The binder covered a surface made mostly of loops on a Knr4/Smi1-like domain-containing protein from Pseudomonadota. Aromatic and aliphatic side chains lay there among charged groups and stretches of backbone open to hydrogen bonding. The binder, a helical miniprotein of 82 residues, met this surface with its first and third helices. All structures and binding effects described here were computed, not measured.

Target sequence: MAKEIASIIEEINRIDDPTGRKLTLPDDALIHKYESATGFQFSEDYKEFLKNVSNAFVGYLSPLILNEEMGGVYGELLTTIQQARSVGLPDNWLPICEDNGDYYCIAPDGLIRFWSHDGPSDESWPNLATWADEVWIQGK

Starting binder sequence: SREEEILAWFREKIAYKLRSLRELVEKVEDQDKRREFMEVVERNQRAFDAGLNLEEAFEVIQELERYGRMAYRQVQREAAAR

Predicted starting complex, target first:
């Protein structure tokens, strides 16, 4: 598990676009604040992802970010959860990335699952590293 | 200010997404699809150059990401057909 997330983190850091200034990555204290505010206990893989690569300029999507100065801004996790709940996302699914009004989420069963406001989807990935590689980076 | 800092970050992300999409579109073989995708690049480049407020910047990011996945899938389909 950690080895698999570590591998994708290394790949993301290798291909990350070095151009421009990026937002500060969250530390453990900020992650704890978000866990408290969201009511979720984040997995170790998600914490490692957030701390190491959540601000990277790679791939075909923009994973949600943790940043206190972006409160109320699109792409920030707490703001996005509120929006997702308003369109029917189940309370126990944690959105980690938006795709034009639909969401990739960490589900209670530990899988990454796609949720669509237009109806049921059965798309899933076995873990965060697989989702990051196939969807975020490769665009599948 | 807070808004200015967020816009600066969004501008850097949009610049990356524009470069990335343009590079990908150049790999598309189907001429009609390539033209369609390049039109998306060009109109968003113009919006970027003209200046964007925060909401507009987010909309541009979403559009560039949507078309990036479409272009990627087109390139993959073409590779599989060879």
């Amino acid at each position: 598990m950690a080895k698999e997330i570590a591998s994708i983190i290394e790949e993301i850091n290798r291909i990350d676009d070095p151009t421009g200034r990026k937002l500060t990555l969250p530390d453990d204290a900020l992650i704890h604040k978000y866990e408290s505010a969201t009511g979720f206990q984040f997995s170790e893989d998600y914490k490692e992802f957030l701390k190491n690569v959540s601000n990277a300029f790679v791939g075909y999507l923009s994973p949600l970010i943790l940043n206190e100065e972006m409160g109320g801004v699109y792409g920030e996790l707490l703001t996005t959860i509120q929006q997702a709940r308003s369109v029917g996302l189940p309370d126990n699914w944690l959105p980690i990335c938006e795709d034009n009004g639909d969401y990739y989420c960490i589900a209670p069963d530990g899988l990454i699952r796609f949720w669509s406001h237009d109806g049921p989807s059965d798309e899933s990935w076995p873990n965060l590293a697989t989702w990051a590689d196939e969807v975020w980076i490769q665009g599948k | 200010s807070r808004e200015e800092e967020i816009l600066a970050w969004f501008r850097e992300k949009i610049a990356y997404k524009l470069r990335s999409l343009r590079e990908l579109v150049e790999k598309v073989e189907d001429q009609d699809k390539r033209r369609e995708f390049m039109e998306v690049v060009e109109r968003n480049q113009r919006a970027f150059d003209a200046g964007l407020n925060l909401e507009e910047a987010f909309e541009v990011i979403q559009e560039l990401e949507r078309y990036g996945r479409m272009a990627y899938r087109q390139v993959q389909r073409e590779a599989a057909a060879r």

At the start, the binder's helix 1 laid Trp9 and Tyr16 against target Phe57, while helix 3 brought Phe58 to target Tyr74. Both helices touched target Tyr60. Each mutant was built on and compared with the baseline, the best design up to that point, and only a predicted gain was carried forward.

R69V, in helix 3, was predicted to be neutral. The arginine had formed a salt bridge with target Asp99 and hydrogen bonds to Tyr104 and the Lys140 backbone, whereas valine simply rested against target Leu61 and Asp99. New packing along helix 1 may have offset the missing polar contacts.

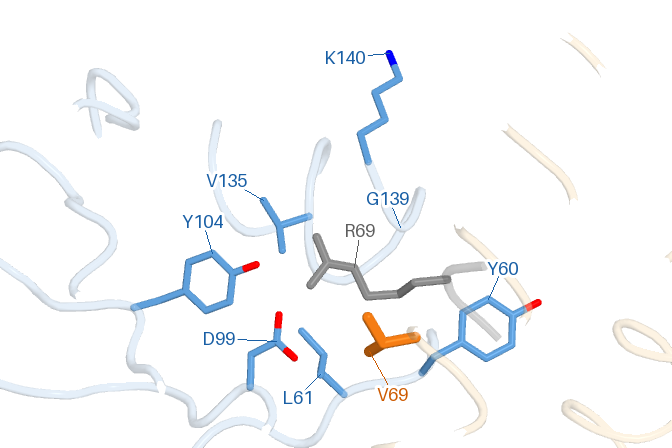
R69V near target Leu61, Asp99, Tyr104 and Lys140, with the old side chain in gray, the new one in orange and target residues in blue. Here and below, any dashes link polar atoms that lie close in one sampled model; a bond that most other predictions lack is treated as absent in the text.

R66Q+G68N, also in helix 3, left predicted binding about the same. Position 66 only grazed target Asn100 with either side chain. Asn68 reached target Tyr60 more fully than glycine had, but the added contact brought no evident benefit.

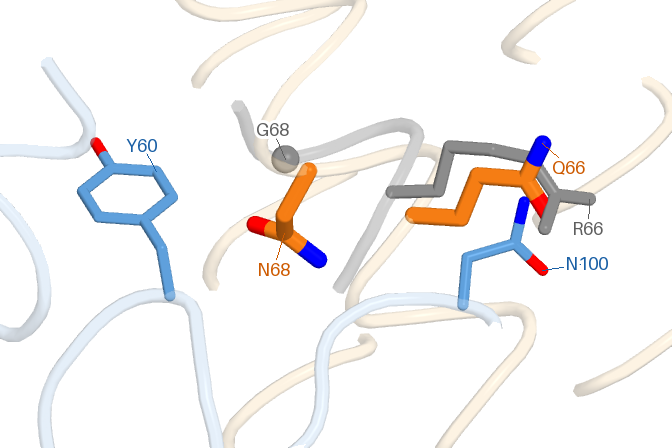
R66Q+G68N with target Tyr60 and Asn100.

In helix 1, E12Q was predicted to be neutral. Glutamine preserved the packing against target Gly20 and Phe57 and added a hydrogen bond to the Arg21 backbone, suggesting that the negative charge was dispensable here.

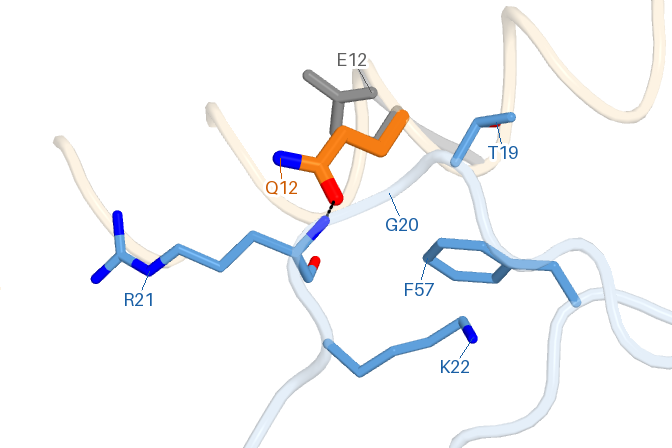
E12Q beside target Gly20, Arg21 and Phe57.

E12N+K17P produced a large predicted loss. Binder Glu12 had touched target Gly20 and Phe57, and Lys17 had hydrogen-bonded to the target backbone at Gly59 and Leu61. The mutant could not be placed reliably, so its contacts were unknown. Proline, which lacks a backbone NH, may have disrupted helix 1, although it was not tested alone.

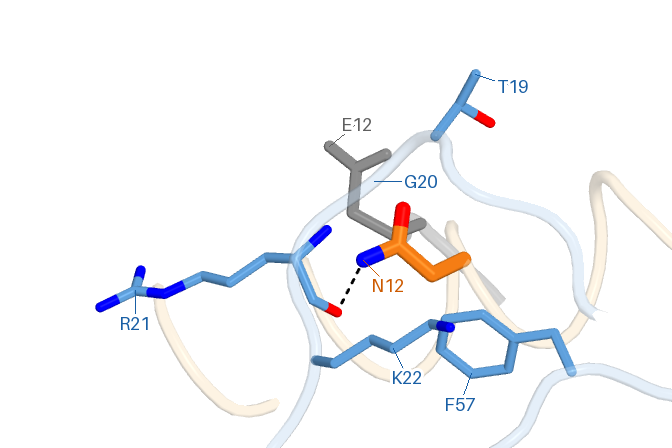
E12N with target Gly20, Arg21 and Phe57.

Y16R+R69V was predicted to impair binding severely, and no dependable arrangement of the complex emerged. Since R69V alone had been tolerated, suspicion fell on Y16R. It removed a helix 1 ring that had covered target Phe57 and Val58, along with a hydrogen bond to the Gly59 backbone, and a flexible, charged arginine probably suited that patch poorly.

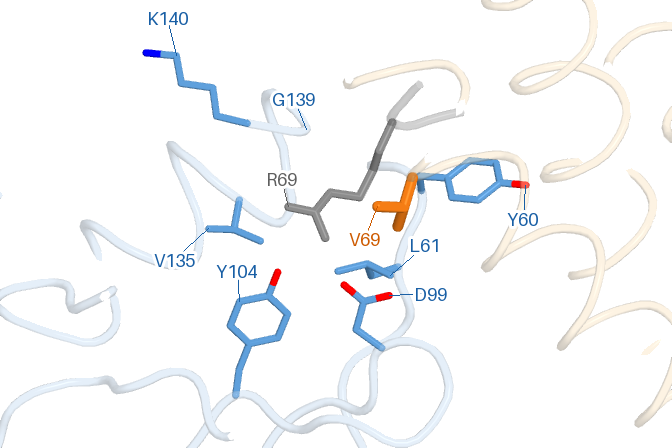
R69V among target Tyr60, Leu61 and Asp99.

F58W gave a large predicted gain and became the baseline. Where phenylalanine had met only target Tyr74, the broader indole extended from helix 3 to Gly75 as well, and binder Ile6 picked up target Leu23. These additions may have helped, though they seemed modest for so large an effect.

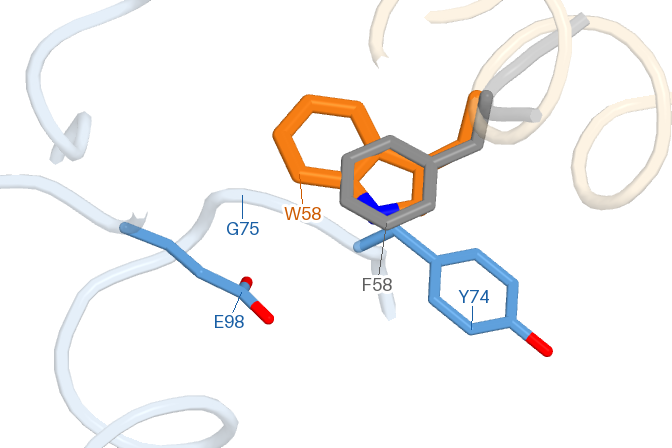
F58W against target Tyr74 and Gly75.

W9V+Y72R was predicted to improve binding, and both mutations were kept. The smaller Val9 gave up target Asn55, Phe57 and Ile65, retained Lys22 and Leu23, and added Arg21. In helix 3, Arg72 maintained the tyrosine's packing while donating hydrogen bonds to the target backbone at Ile137 and Gln138, a role that suits a guanidinium group. The whole binder also shifted, and neither mutation could be credited separately.

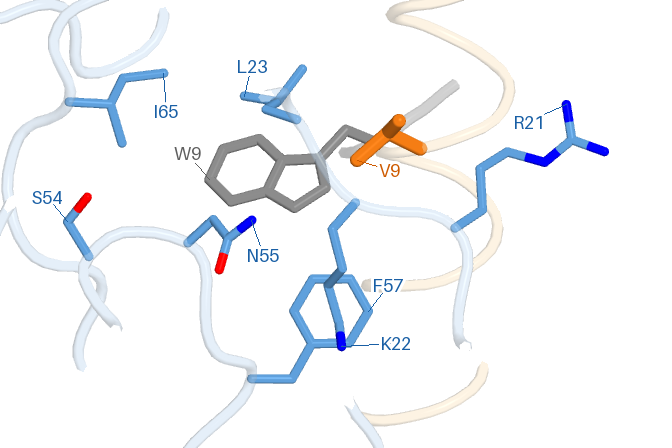
W9V with target Arg21, Lys22, Leu23 and Phe57.

L24R was predicted to be strongly deleterious. Like leucine, the new helix 1 arginine lay against target Tyr60, and it even added a hydrogen bond. However, binder Ser20 lost its own hydrogen bonds to that tyrosine, and Lys17 lost its bond to target Gly59. The long, charged side chain apparently disturbed a more valuable network.

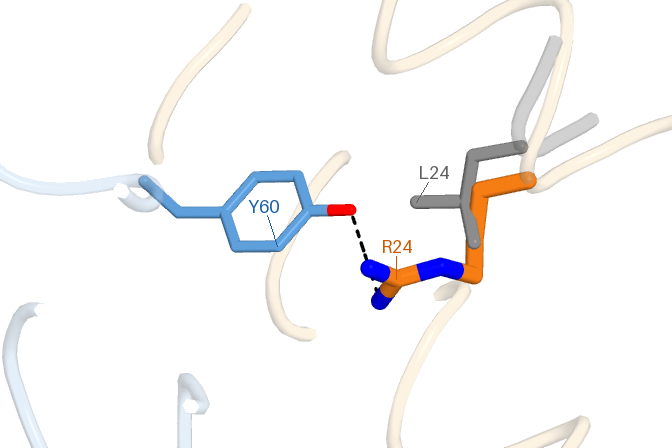
L24R next to target Tyr60.

The predicted effect of I6V+A8L, in helix 1, was neutral. Val6 held on to target Met70 and added Leu23, while Leu8 touched target Arg21 as alanine had. Binder Phe10 lost Met70, so the packing seemed to have been merely redistributed.

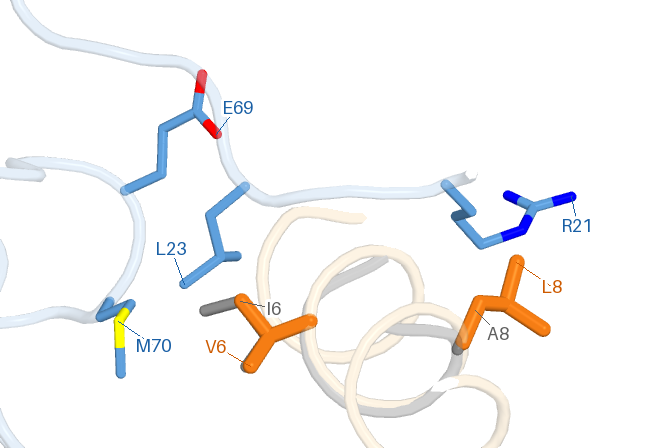
I6V+A8L with target Arg21, Leu23 and Met70.

E12D+W58R made little difference to predicted binding. Asp12 traded target Phe57 for Gly20 and a hydrogen bond to the Arg21 backbone. Arg58 stayed on target Tyr74 but lost the tryptophan's contacts with Val73 and Gly75. The mutations could have been individually harmless or could have cancelled out.

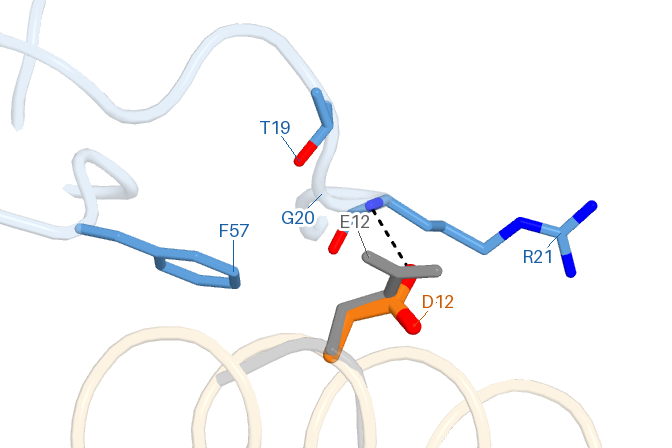
E12D near target Gly20, Arg21 and Phe57.

The E12D+K17L mutant was predicted to bind more tightly and took over as the baseline. Asp12 again bonded to the backbone of target Arg21, while Leu17 replaced lysine's hydrogen bond to target Gly59 with packing against Tyr60. Binder Tyr16 also gained contacts with target Asp17, Val58 and Gly59. Leucine against an aromatic ring was a plausible source of the gain, but K17L was never tested alone.

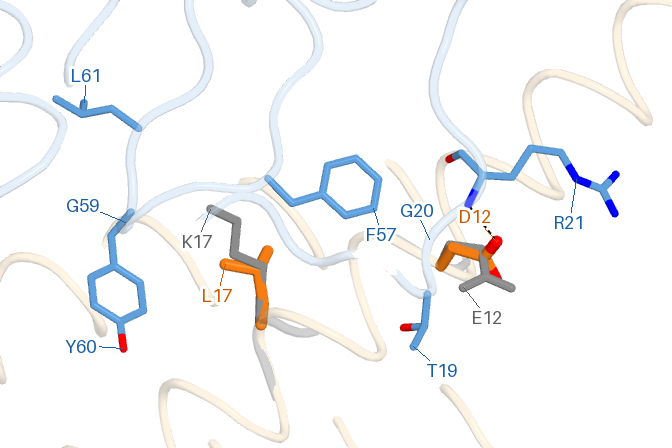
E12D+K17L with target Gly20, Arg21, Gly59 and Tyr60.

L21A+R72K was predicted to be neutral. In helix 1, Leu21 had only skimmed target Tyr60, whereas Ala21 hydrogen-bonded to it through the binder backbone. Lys72 lost the arginine's bond to target Ile137 and hardly reached Gln138 and Gly139, so those contacts appeared dispensable in this pairing.

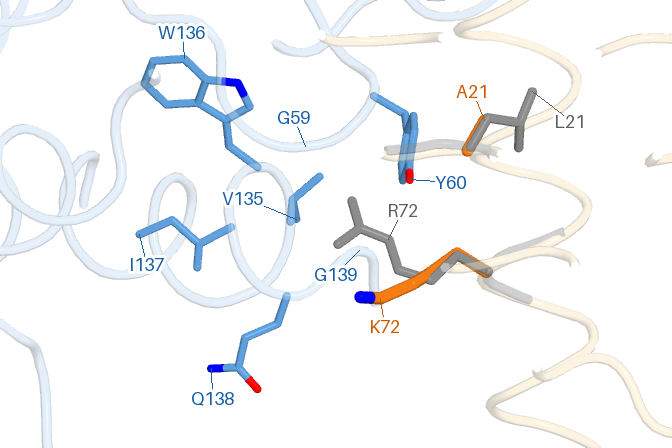
L21A+R72K with target Tyr60, Ile137, Gln138 and Gly139.

S20Y resulted in a predicted loss. The small helix 1 serine had hydrogen-bonded to target Tyr60 through both side chain and backbone, whereas tyrosine only leaned on Gly59 and Tyr60. Binder Leu17, Leu24 and Arg69 also lost interactions with target Tyr60, as though the added ring had crowded them out.

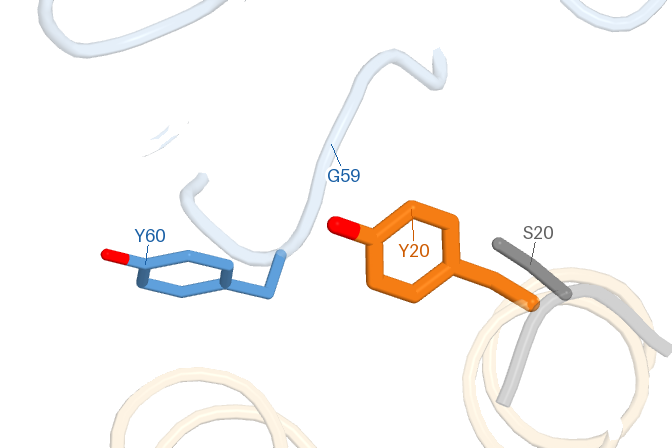
S20Y beside target Gly59 and Tyr60.

With A8R+G68Q, the design was predicted to bind much more weakly. Arg8 put a positive charge next to target Arg21, where alanine had packed without one, and Gln68 pressed on target Tyr60, which glycine had scarcely reached. Binder Phe10 lost target Met70 and Tyr74, and Tyr16 lost its bond to target Gly59. Repulsion, crowding or both could have been responsible.

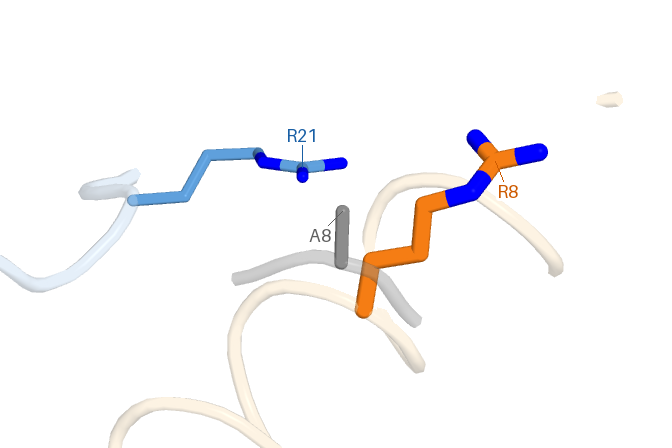
A8R next to target Arg21.

G68I+Q76Y, in helix 3, brought a large predicted loss. Ile68 moved into contact with target Tyr60, while binder Leu17 and the Ser20 backbone lost their hold on it. Tyr76 gave up glutamine's hydrogen bond to the target Gln138 backbone and found no lasting partner. Either mutation might have done the damage, and the earlier tolerance of asparagine showed that position 68 did not strictly require glycine.

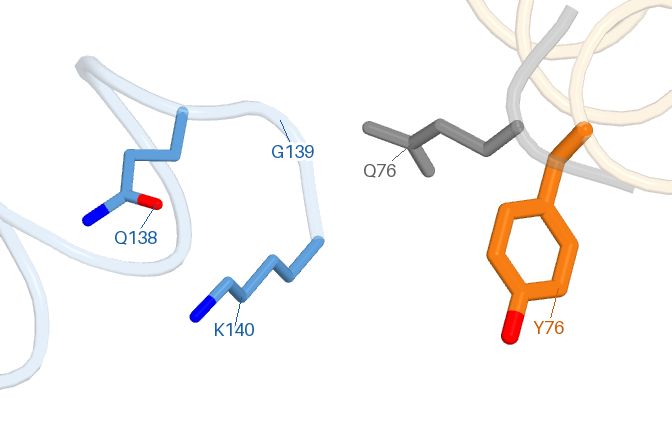
Q76Y with target Gln138, Gly139 and Lys140.

W58Y+Q76E was predicted to be neutral. Tyr58 kept the tryptophan's contact with target Tyr74, added Val73 and hydrogen-bonded to the Gly75 backbone. Glu76 lost the bond to target Gln138, which was perhaps unimportant or compensated for.

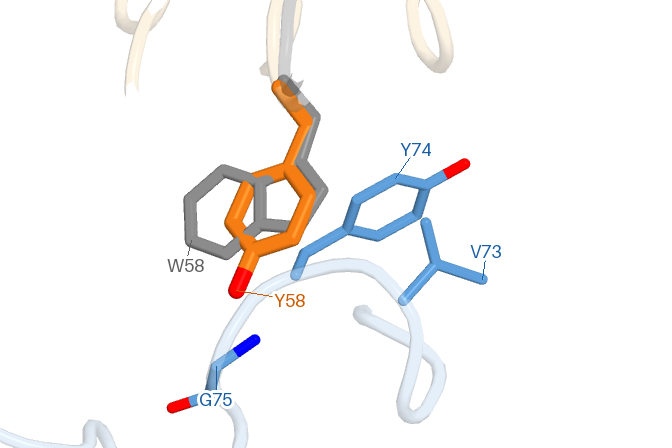
W58Y against target Val73, Tyr74 and Gly75.

W58M yielded neither a predicted gain nor a loss. Methionine covered target Val73 and Tyr74 in place of Tyr74 and Gly75, so an aromatic ring seemed unnecessary. The contacts did not explain why methionine matched tryptophan when phenylalanine, in an earlier baseline, had fallen so far short.

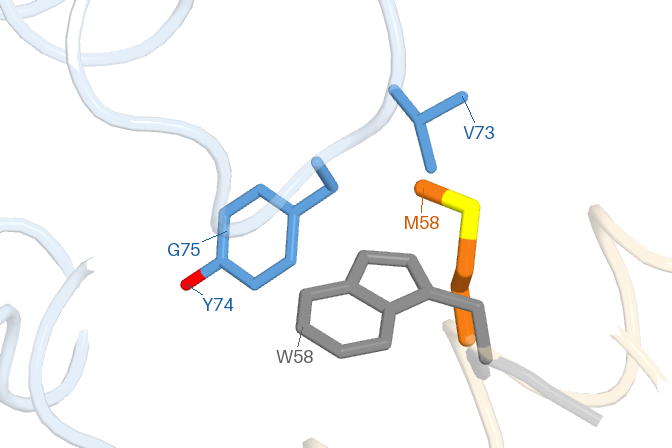
W58M with target Val73, Tyr74 and Gly75.

The best design overall carried W9V+E12D+K17L+F58W+Y72R. It was predicted to bind much more tightly than the start, with a confidently modelled interface.

Final binder sequence: SREEEILAVFRDKIAYLLRSLRELVEKVEDQDKRREFMEVVERNQRAFDAGLNLEEAWEVIQELERYGRMARRQVQREAAAR

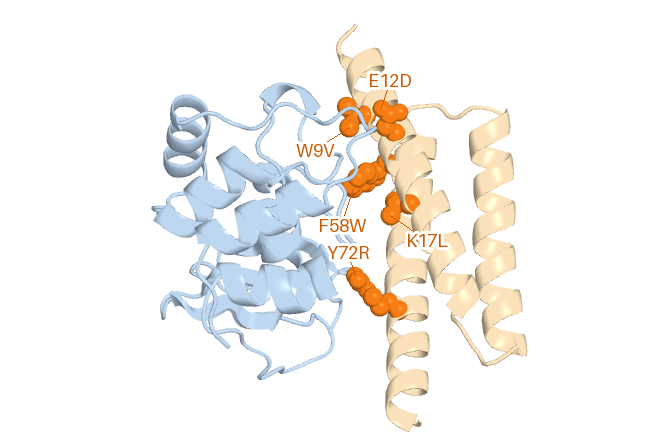
The final complex, with the target in pale blue, the binder in pale orange and side chains that differ from the start as orange spheres.

Taken together, the predictions favored a binder that surrounded target Tyr60 without crowding it: a small, hydrogen-bonding Ser20 between the nonpolar Leu17 and Leu24, with an aromatic Tyr16 nearby on target Phe57 and Val58. Against target Tyr74, they preferred tryptophan to phenylalanine at binder position 58, though methionine served as well, as did tyrosine or arginine in paired mutations. Val9 with Arg72, and Asp12 with Leu17, were favored as pairs, each combining aliphatic packing with a hydrogen bond to the target backbone. The salt bridge from binder Arg69 appeared optional.

The predictions argued against a bulky ring at binder position 20 and arginine at 24. Less directly, through paired mutations, they also cautioned against arginine at 8 or 16, proline at 17, glutamine or isoleucine at 68, and tyrosine at 76. A new contact with target Tyr60 was no predicted advantage when it came at the cost of those already around that ring.